Researcher: The target is a bacterial HTH hxlR-type domain-containing protein, with this sequence: MKDFFFVCPVETTLNLIGNKWKFLIIRDLLQGTKRFGELKKSIGASKNQSISQNVLTQNLRELEEAKLITRKVYAEVPPRVEYSLTPLGFTLQSVLTSLESWGRSYQNL

The starting nanobody, numbered sequentially along its chain, is: QVQLVESGGGLVQAGGSLRLSCAASGSTSSIAVMGWYRQAPGKERELVAAIDIRDGSTYYADSVKGRFTISRDNAKNTVYLQMNSLKPEDTAVYYCAAIPRGILNTYWGQGTQVTVSS

This is the structural model for those sequences.
């Protein structure tokens, strides 16, 4: 009897955060709370290309659905919208640190 | 640098309770999240609970929801894990972790043994 098929834990992680936009969003939110425009600017500048508003919006929605970020709206004029990592989202720091360490070693070959 | 000192582990009967403490010292102002991981023999270290130091929001693994509570005392730079209704499968070494903002290394405590006998 099987309740459902086994999924490799690496595959689970990739299904949640396995594209470059999500890693860049998480990297930038590890620095602290950001507004949409701040994320769009920082991601675009570091990649010498702009991320479209639709692509950023969709990736933020997916991260929120995964419970890795929160979106908070402040009642101001105009409304202020902020994105932050959840406590679970912060635990991805070790994943990003490992990716950076390995990538740096590879770059030095 | 941040140093983490855990305490409160030990041997307890199934159904019992323990409270773990983790005191942080050093450059603690950069810490965003503190939490507890556990590692049973032959298993991967797993996240148990975490708390955002600034806003108090929490995360719990499904296996401990309703039984464990993480809390903080920011004045003492200390987090606690109240573990109720303990089961033999909760037996593990419990590690405190502190996650600073940015792409930096997580700080780890030395671990404290929790043993739940049937």
């Amino acid at each position: 009897m099987k309740d459902f098929f086994f999924v490799c834990p690496v595959e689970t992680t990739l299904n949640l955060i396995g594209n470059k936009w999500k890693f860049l969003i998480i990297r930038d939110l590890l620095q602290g709370t950001k507004r949409f425009g701040e994320l769009k600017k920082s991601i675009g500048a570091s990649k010498n290309q702009s991320i479209s508003q639709n692509v950023l919006t969709q990736n933020l929605r997916e991260l929120e659905e995964a419970k890795l970020i929160t979106r908070k709206v402040y009642a101001e004029v105009p409304p202020r919208v902020e994105y932050s990592l959840t406590p679970l989202g912060f635990t991805l720091q070790s994943v990003l640190t490992s990716l950076e360490s390995w990538g740096r070693s590879y770059q030095n070959l | 640098q941040v140093q983490l000192v855990e305490s409160g582990g030990g041997l307890v009967q199934a159904g019992g309770s323990l409270r773990l403490s983790c005191a942080a010292s050093g450059s603690t102002s950069s810490i965003a999240v503190m939490g507890w991981y556990r590692q049973a023999p032959g298993k991967e270290r797993e996240l148990v609970a975490a708390i955002d130091i600034r806003d108090g929001s929490t995360y719990y693994a499904d296996s401990v929801k309703g039984r464990f509570t993480i809390s903080r005392d920011n004045a003492k730079n200390t987090v606690y894990l109240q573990m109720n209704s303990l089961k033999p499968e909760d037996t593990a070494v419990y590690y405190c972790a502190a996650i600073p903002r940015g792409i930096l290394n997580t700080y780890w405590g030395q671990g404290t043994q929790v043993t739940v006998s049937s």

Modeller: All structures and binding outcomes here come from computed models of the interface, not from measurements.

Researcher: Is predicted binding lost with p.Ala50Ile and p.Gly102Val in the binder?

Modeller: Yes, it declines sharply, and the starting design remains the baseline. Ala50 in CDR2 only grazes the target's Pro87, but the backbone of Gly102 in CDR3 hydrogen-bonds to the target's Leu30 and Gln93. The candidate has no reliable docking position. A branched valine may crowd that close backbone approach, though either mutation could be responsible.

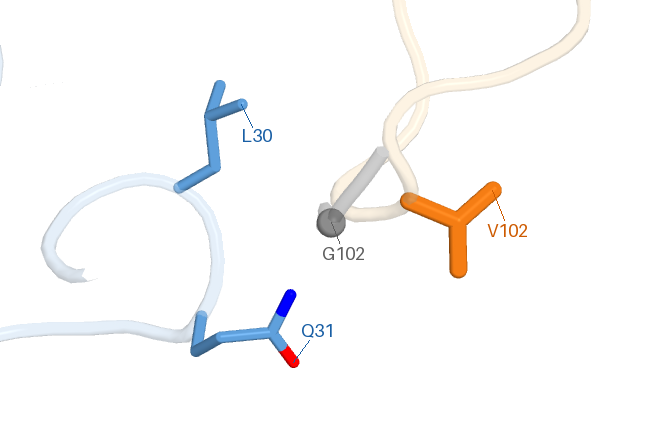
The binder's p.Gly102Val beside target Leu30 and Gln31, with the old side chain gray, the new one orange and target residues blue. Here and below, any dashes link polar atoms that lie close in one sampled model; the text counts only contacts that most of the models share.

Researcher: Would a p.Leu104Gly candidate lose its modelled grip?

Modeller: No, its grip is expected to tighten, and it becomes the baseline. Leu104 in CDR3 hardly reaches the target's Gln93 and Thr97. Glycine makes a backbone hydrogen bond to Thr97, and the binder's Ile103 now packs against that threonine too. Removing a poorly used side chain probably lets the loop settle against the helix.

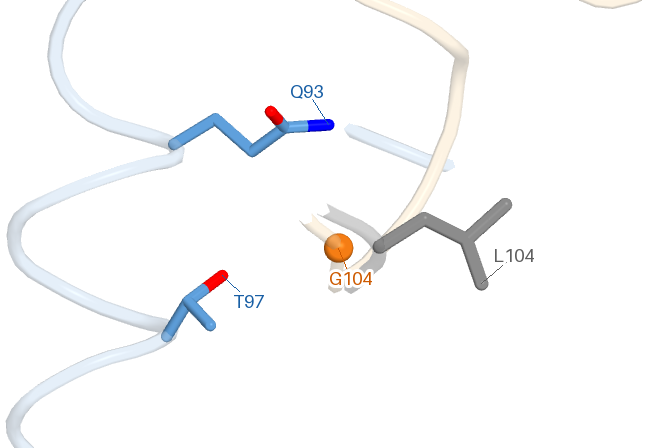
The p.Leu104Gly mutation with target Gln93 and Thr97.

Researcher: Do p.Asp52Phe and p.Gly104Lys do anything to binding at all?

Modeller: Yes, they greatly weaken predicted binding, so neither is kept. Asp52 in CDR2 skims the target's Leu85, Pro87 and Phe90, while Gly104 holds the backbone bond to Thr97. Both mutations add bulk where room may be short, but without a dependable model of the complex their effects can't be separated.

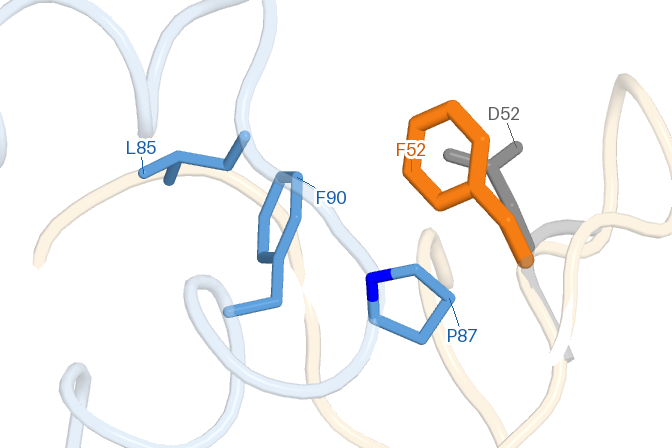
The p.Asp52Phe mutation with target Leu85, Pro87 and Phe90.

Researcher: Which way do p.Tyr59Leu and p.Ile99Pro shift predicted affinity?

Modeller: Downward, by a long way, so the baseline stands. Leu59 in CDR2 keeps tyrosine's contact with the target's Leu88 and adds Pro87. In CDR3, Ile99 lies against the target's Phe90, Thr91 and Gln93, and proline gives up Thr91. Some new contacts form along the loop, but the backbone bonds from the binder's Pro100 to Gln93 and Gly102 to Leu30 disappear. Proline's rigid ring may be reshaping CDR3.

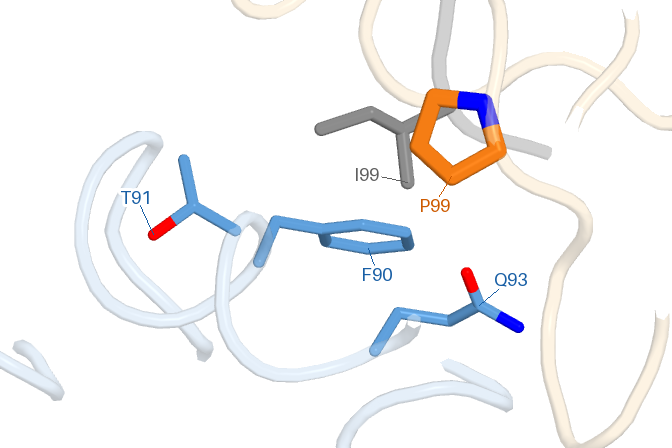
The p.Ile99Pro mutation with target Phe90, Thr91 and Gln93.

Researcher: What is the net effect of giving the baseline p.Gly102Tyr?

Modeller: A net loss in predicted binding, and the glycine stays. Tyr102 retains the backbone bond to the target's Gln93 but loses the one to Leu30. Gln93 also trades its bond with the binder's Pro100 for bonds with Gly104 and Thr106. This lone mutation suggests that the loop needs glycine's small size or flexibility to reach Leu30.

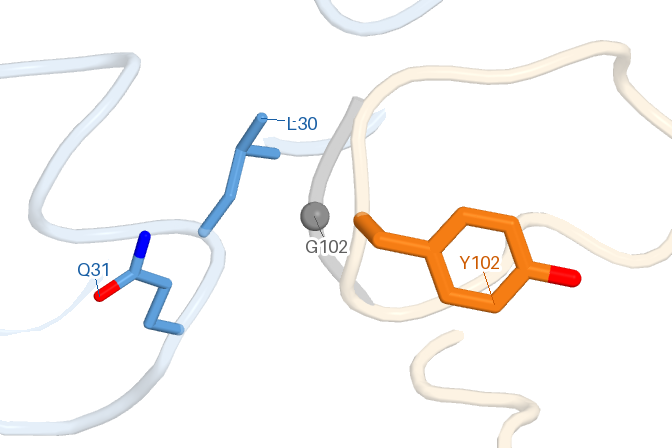
The p.Gly102Tyr mutation with target Leu30 and Gln31.

Researcher: Would p.Tyr59Phe with p.Arg101Tyr hurt the binder's grip?

Modeller: No, they are predicted to improve it, and both enter the baseline. Phe59 rests on the target's Leu88 just as tyrosine does, so the hydroxyl looks dispensable. Arg101 in CDR3 only brushes the surface, whereas Tyr101 packs against the target's Gly32 and Phe90. A flat ring plausibly suits that exposed backbone and aromatic neighbour better than a flexible, charged chain, though the gain belongs to the pair.

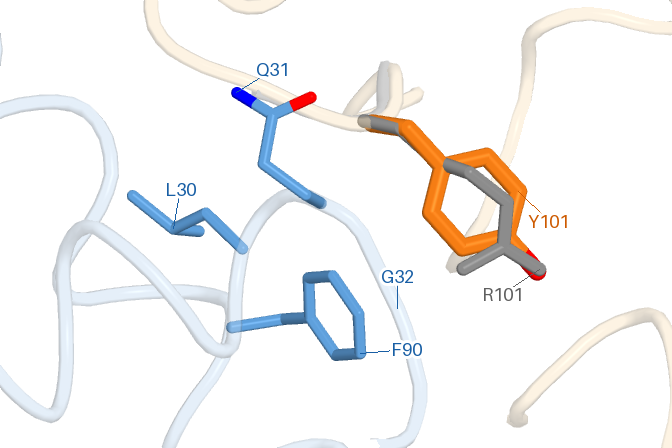
The p.Arg101Tyr mutation with target Leu30, Gln31, Gly32 and Phe90.

Researcher: Is binding lost with p.Ser57Gly and p.Gly102Phe?

Modeller: Yes, predicted binding falls steeply, and both are dropped. Position 57 in CDR2 stays at the fringe of the target's Pro87. Phe102, like tyrosine there, keeps the backbone bond to the target's Gln93 and forfeits the one to Leu30. That recurring loss points to position 102, although a more flexible CDR2 could contribute.

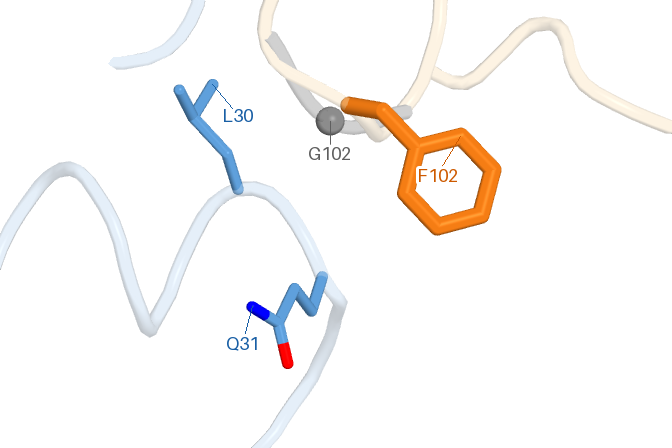
The p.Gly102Phe mutation with target Leu30 and Gln31.

Researcher: If a candidate carried p.Tyr101Phe and p.Ile103Val, would it lose grip?

Modeller: Yes, its modelled grip loosens, so the baseline is unchanged. Phe101 preserves the packing on the target's Gly32 and Phe90. Ile103 covers the target's Leu96 and Thr97, but the shorter valine holds only Thr97. Lost hydrophobic contact is a likely cost, though the missing tyrosine hydroxyl may matter too.

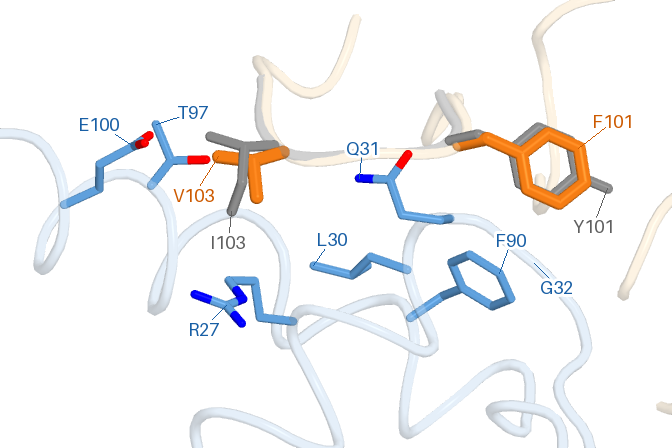
The p.Tyr101Phe and p.Ile103Val mutations among target Arg27, Leu30, Gln31, Gly32, Phe90, Thr97 and Glu100.

Researcher: Do p.Ile103Arg and p.Gly104Arg have any effect on binding?

Modeller: Yes, they severely weaken it in the prediction and are discarded. The binder docks differently. Arg103 leaves the target's Leu96 and Thr97 to bond with the backbone of Glu65 and lean on Lys67. Arg104 loses the Thr97 bond and merely grazes Lys67. Long, charged side chains seem a poor match for a site that takes a hydrophobic residue and a close backbone.

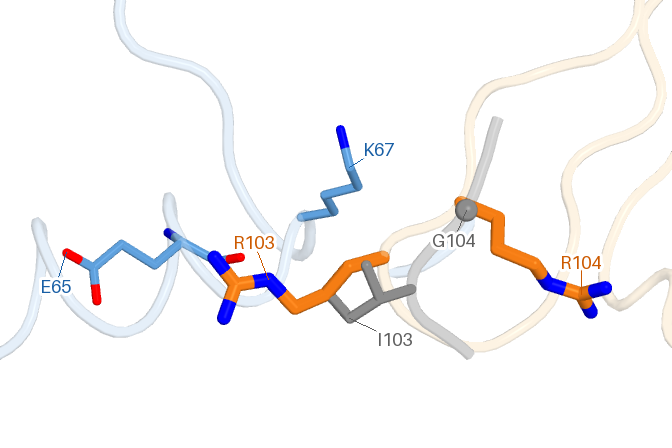
The p.Ile103Arg and p.Gly104Arg mutations near target Glu65 and Lys67, with the old binder laid onto the new pose.

Researcher: Predict the direction in which p.Ala32Trp shifts affinity.

Modeller: Downward; affinity likely drops, and alanine is retained. Ala32 in CDR1 sits against the target's Phe90. Tryptophan keeps that contact and extends to the target's Gln31 and Gly32, but the binder's Tyr101 loses its packing on Gly32 and Phe90. The two rings apparently compete for the same surface.

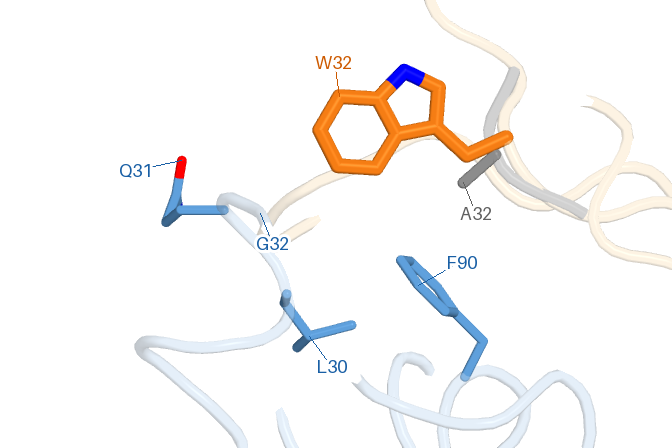
The p.Ala32Trp mutation with target Leu30, Gln31, Gly32 and Phe90.

Researcher: What is the net effect of p.Gly102Phe together with p.Ile103Val?

Modeller: A large net loss in predicted binding, so neither carries forward. In the baseline, these neighbours provide backbone bonds to the target's Leu30 and Gln93 and packing on Leu96 and Thr97. The candidate cannot be placed with confidence. Disturbing adjacent anchors together may leave CDR3 too little support.

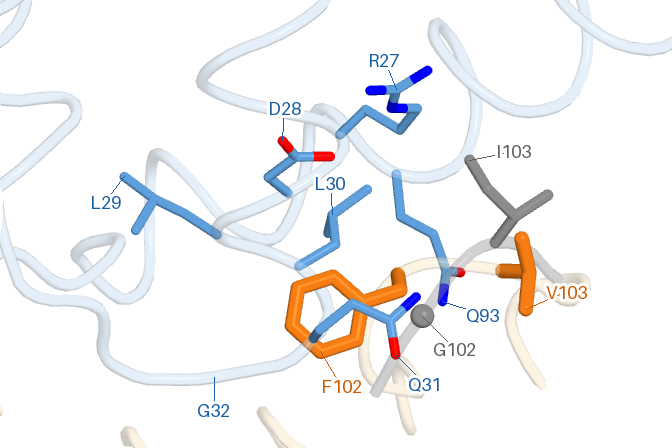
The p.Gly102Phe and p.Ile103Val mutations near target Arg27 to Gly32 and Gln93, with the variant laid onto the earlier design's pose.

Researcher: Would p.Ser57Asp and p.Ile99Tyr hurt the grip?

Modeller: No, the modelled grip improves, and this candidate is the new baseline. Asp57 packs against the target's Pro87, which serine only skims. Tyr99 meets the same target residues as isoleucine, Phe90, Thr91 and Gln93, while the binder's Tyr101 comes off Phe90. A ring with a polar tip may suit this mixed aromatic and polar patch, but neither mutation can take the credit alone.

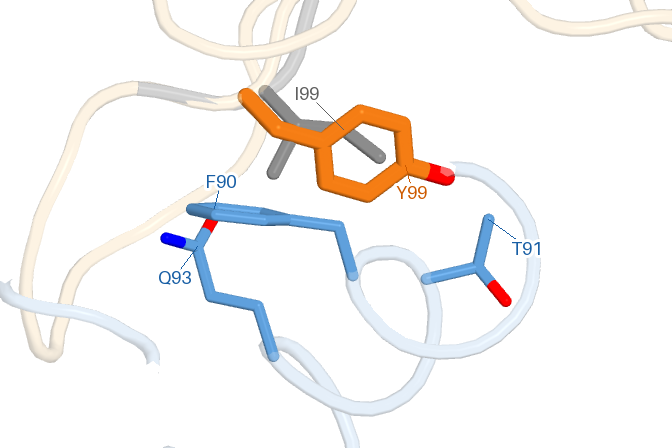
The p.Ile99Tyr mutation with target Phe90, Thr91 and Gln93.

Researcher: Is binding lost with p.Asp52Asn?

Modeller: No, predicted binding is about the same, and the baseline keeps aspartate. Either residue makes only glancing contact with the target's Pro87. They are similar in size, so the charge here seems to matter little.

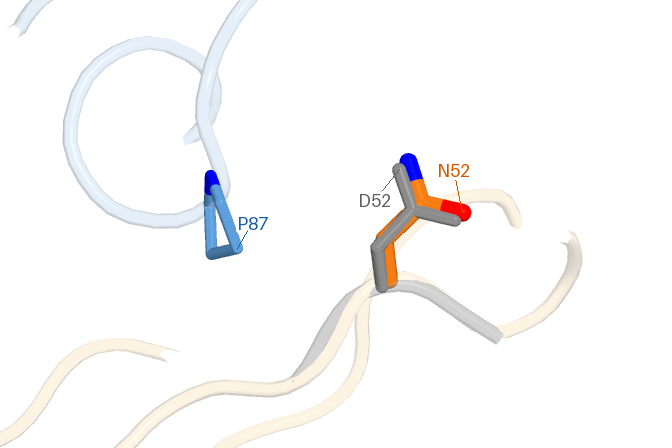
The p.Asp52Asn mutation beside target Pro87.

Researcher: Would a p.Ile51Arg candidate lose its grip?

Modeller: No, its computed grip stays much the same, and the mutation isn't adopted. Position 51 in CDR2 is marginal to the target's Pro87 before and after, which probably explains why such different chemistry makes so little difference.

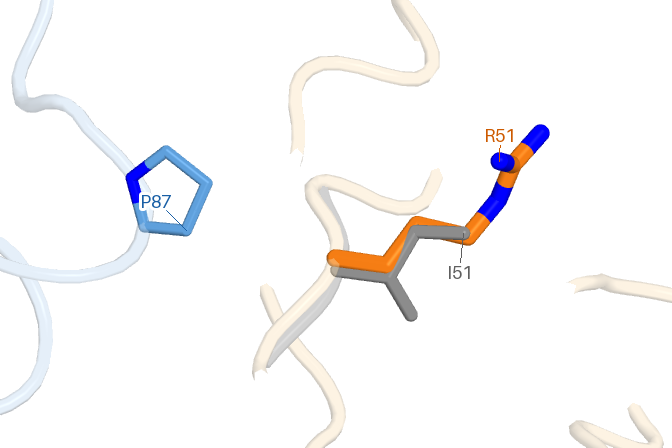
The p.Ile51Arg mutation beside target Pro87.

Researcher: Do p.Phe59Val and p.Ile103Val change binding at all?

Modeller: Yes, they are predicted to weaken it, and the baseline holds. Val59 keeps the target's Leu88 and adds Pro87, and the binder's Tyr101 regains Phe90. However, Ile103 packs on the target's Arg27, Leu96 and Thr97 in this baseline, and valine makes only faint contacts, none with Leu96. Valine again looks too short, though losing the ring at 59 may also cost something.

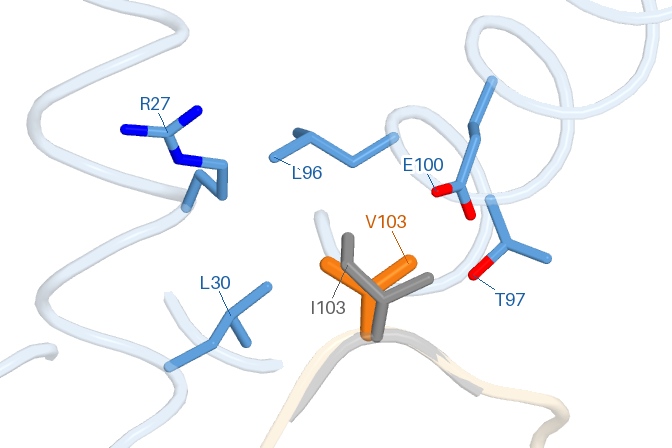
The p.Ile103Val mutation with target Arg27, Leu30, Leu96, Thr97 and Glu100.

Researcher: In which direction do p.Thr58Ser and p.Tyr99Pro move affinity?

Modeller: Downward; predicted affinity drops heavily, and both are set aside. Position 58 in CDR2 stays peripheral to the target's Pro87. Pro99 again loses the target's Thr91, although the binder's framework Leu47 picks it up. The binder's Tyr101 shifts from the target's Gly32 to Phe90, and Gly104 gains a backbone bond to Gln93. As before, proline appears to rearrange CDR3, making it the likelier cause.

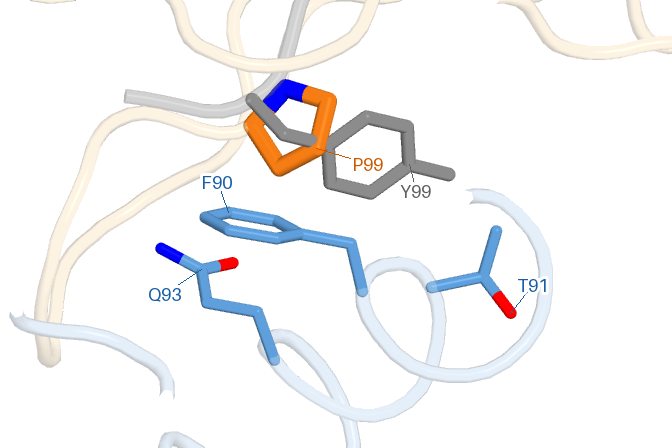
The p.Tyr99Pro mutation with target Phe90, Thr91 and Gln93.

Researcher: What is the net effect of p.Tyr99Ile and p.Tyr101Arg?

Modeller: A net loss in predicted binding, so both tyrosines stay. Restoring Ile99 keeps the contacts with the target's Phe90, Thr91 and Gln93. Arg101 gives up the packing on the target's Gly32 and just brushes Leu30, Gln31 and Gln93. This supports keeping the rings without showing how much each contributes.

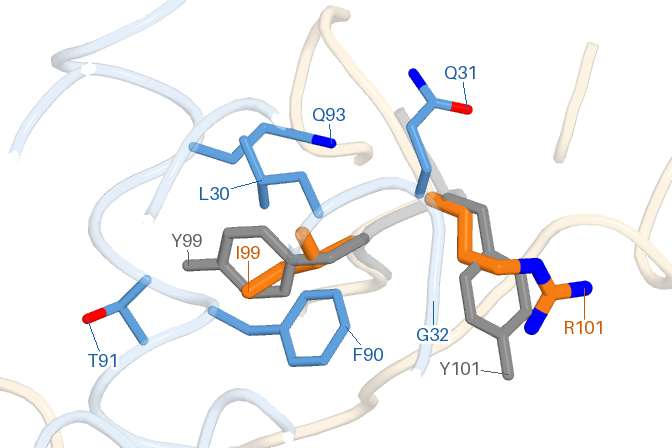
The p.Tyr99Ile and p.Tyr101Arg mutations with target Leu30, Gln31, Gly32, Phe90, Thr91 and Gln93.

Researcher: Which design is best overall?

Modeller: The one carrying p.Ser57Asp, p.Tyr59Phe, p.Ile99Tyr, p.Arg101Tyr and p.Leu104Gly. It is predicted to bind far better than the start, with a confidently modelled interface. Its sequence is: QVQLVESGGGLVQAGGSLRLSCAASGSTSSIAVMGWYRQAPGKERELVAAIDIRDGDTFYADSVKGRFTISRDNAKNTVYLQMNSLKPEDTAVYYCAAYPYGIGNTYWGQGTQVTVSS

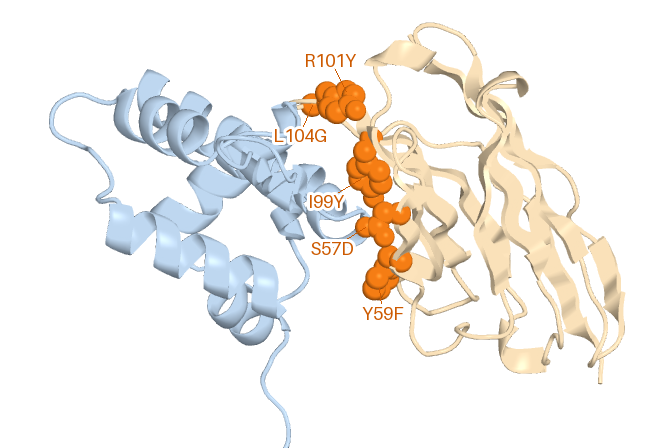
The whole final complex, with the target pale blue, the binder pale orange and side chains that differ from the start as orange spheres.

Researcher: What does this target want from a binder?

Modeller: The predictions favor a CDR3 whose backbone lies close to the target's helices. The binder's Pro100 bonds to the target's Gln93, Gly102 to Leu30 and Gln93, and Gly104 to Thr97. Around these, they favor tyrosine at 99 against Phe90, Thr91 and Gln93, tyrosine at 101 over Gly32, and isoleucine at 103 reaching Arg27, Leu96 and Thr97.

Outside CDR3, the favored design has a small Ala32 and a hydrophobic Val33 against the target's Phe90, Asp57 on Pro87, Phe59 on Leu88, and Asp55 in a salt bridge with Lys72. Arginine at 51 and asparagine at 52 are tolerated without predicted gain.

The predictions argue against replacing either glycine at 102 and 104, and against tryptophan at 32, proline at 99, arginine at 101, and valine or arginine at 103. Only the warnings at 32 and 102, and the preference for glycine over leucine at 104, rest on single mutations; the others are inferred from pairs.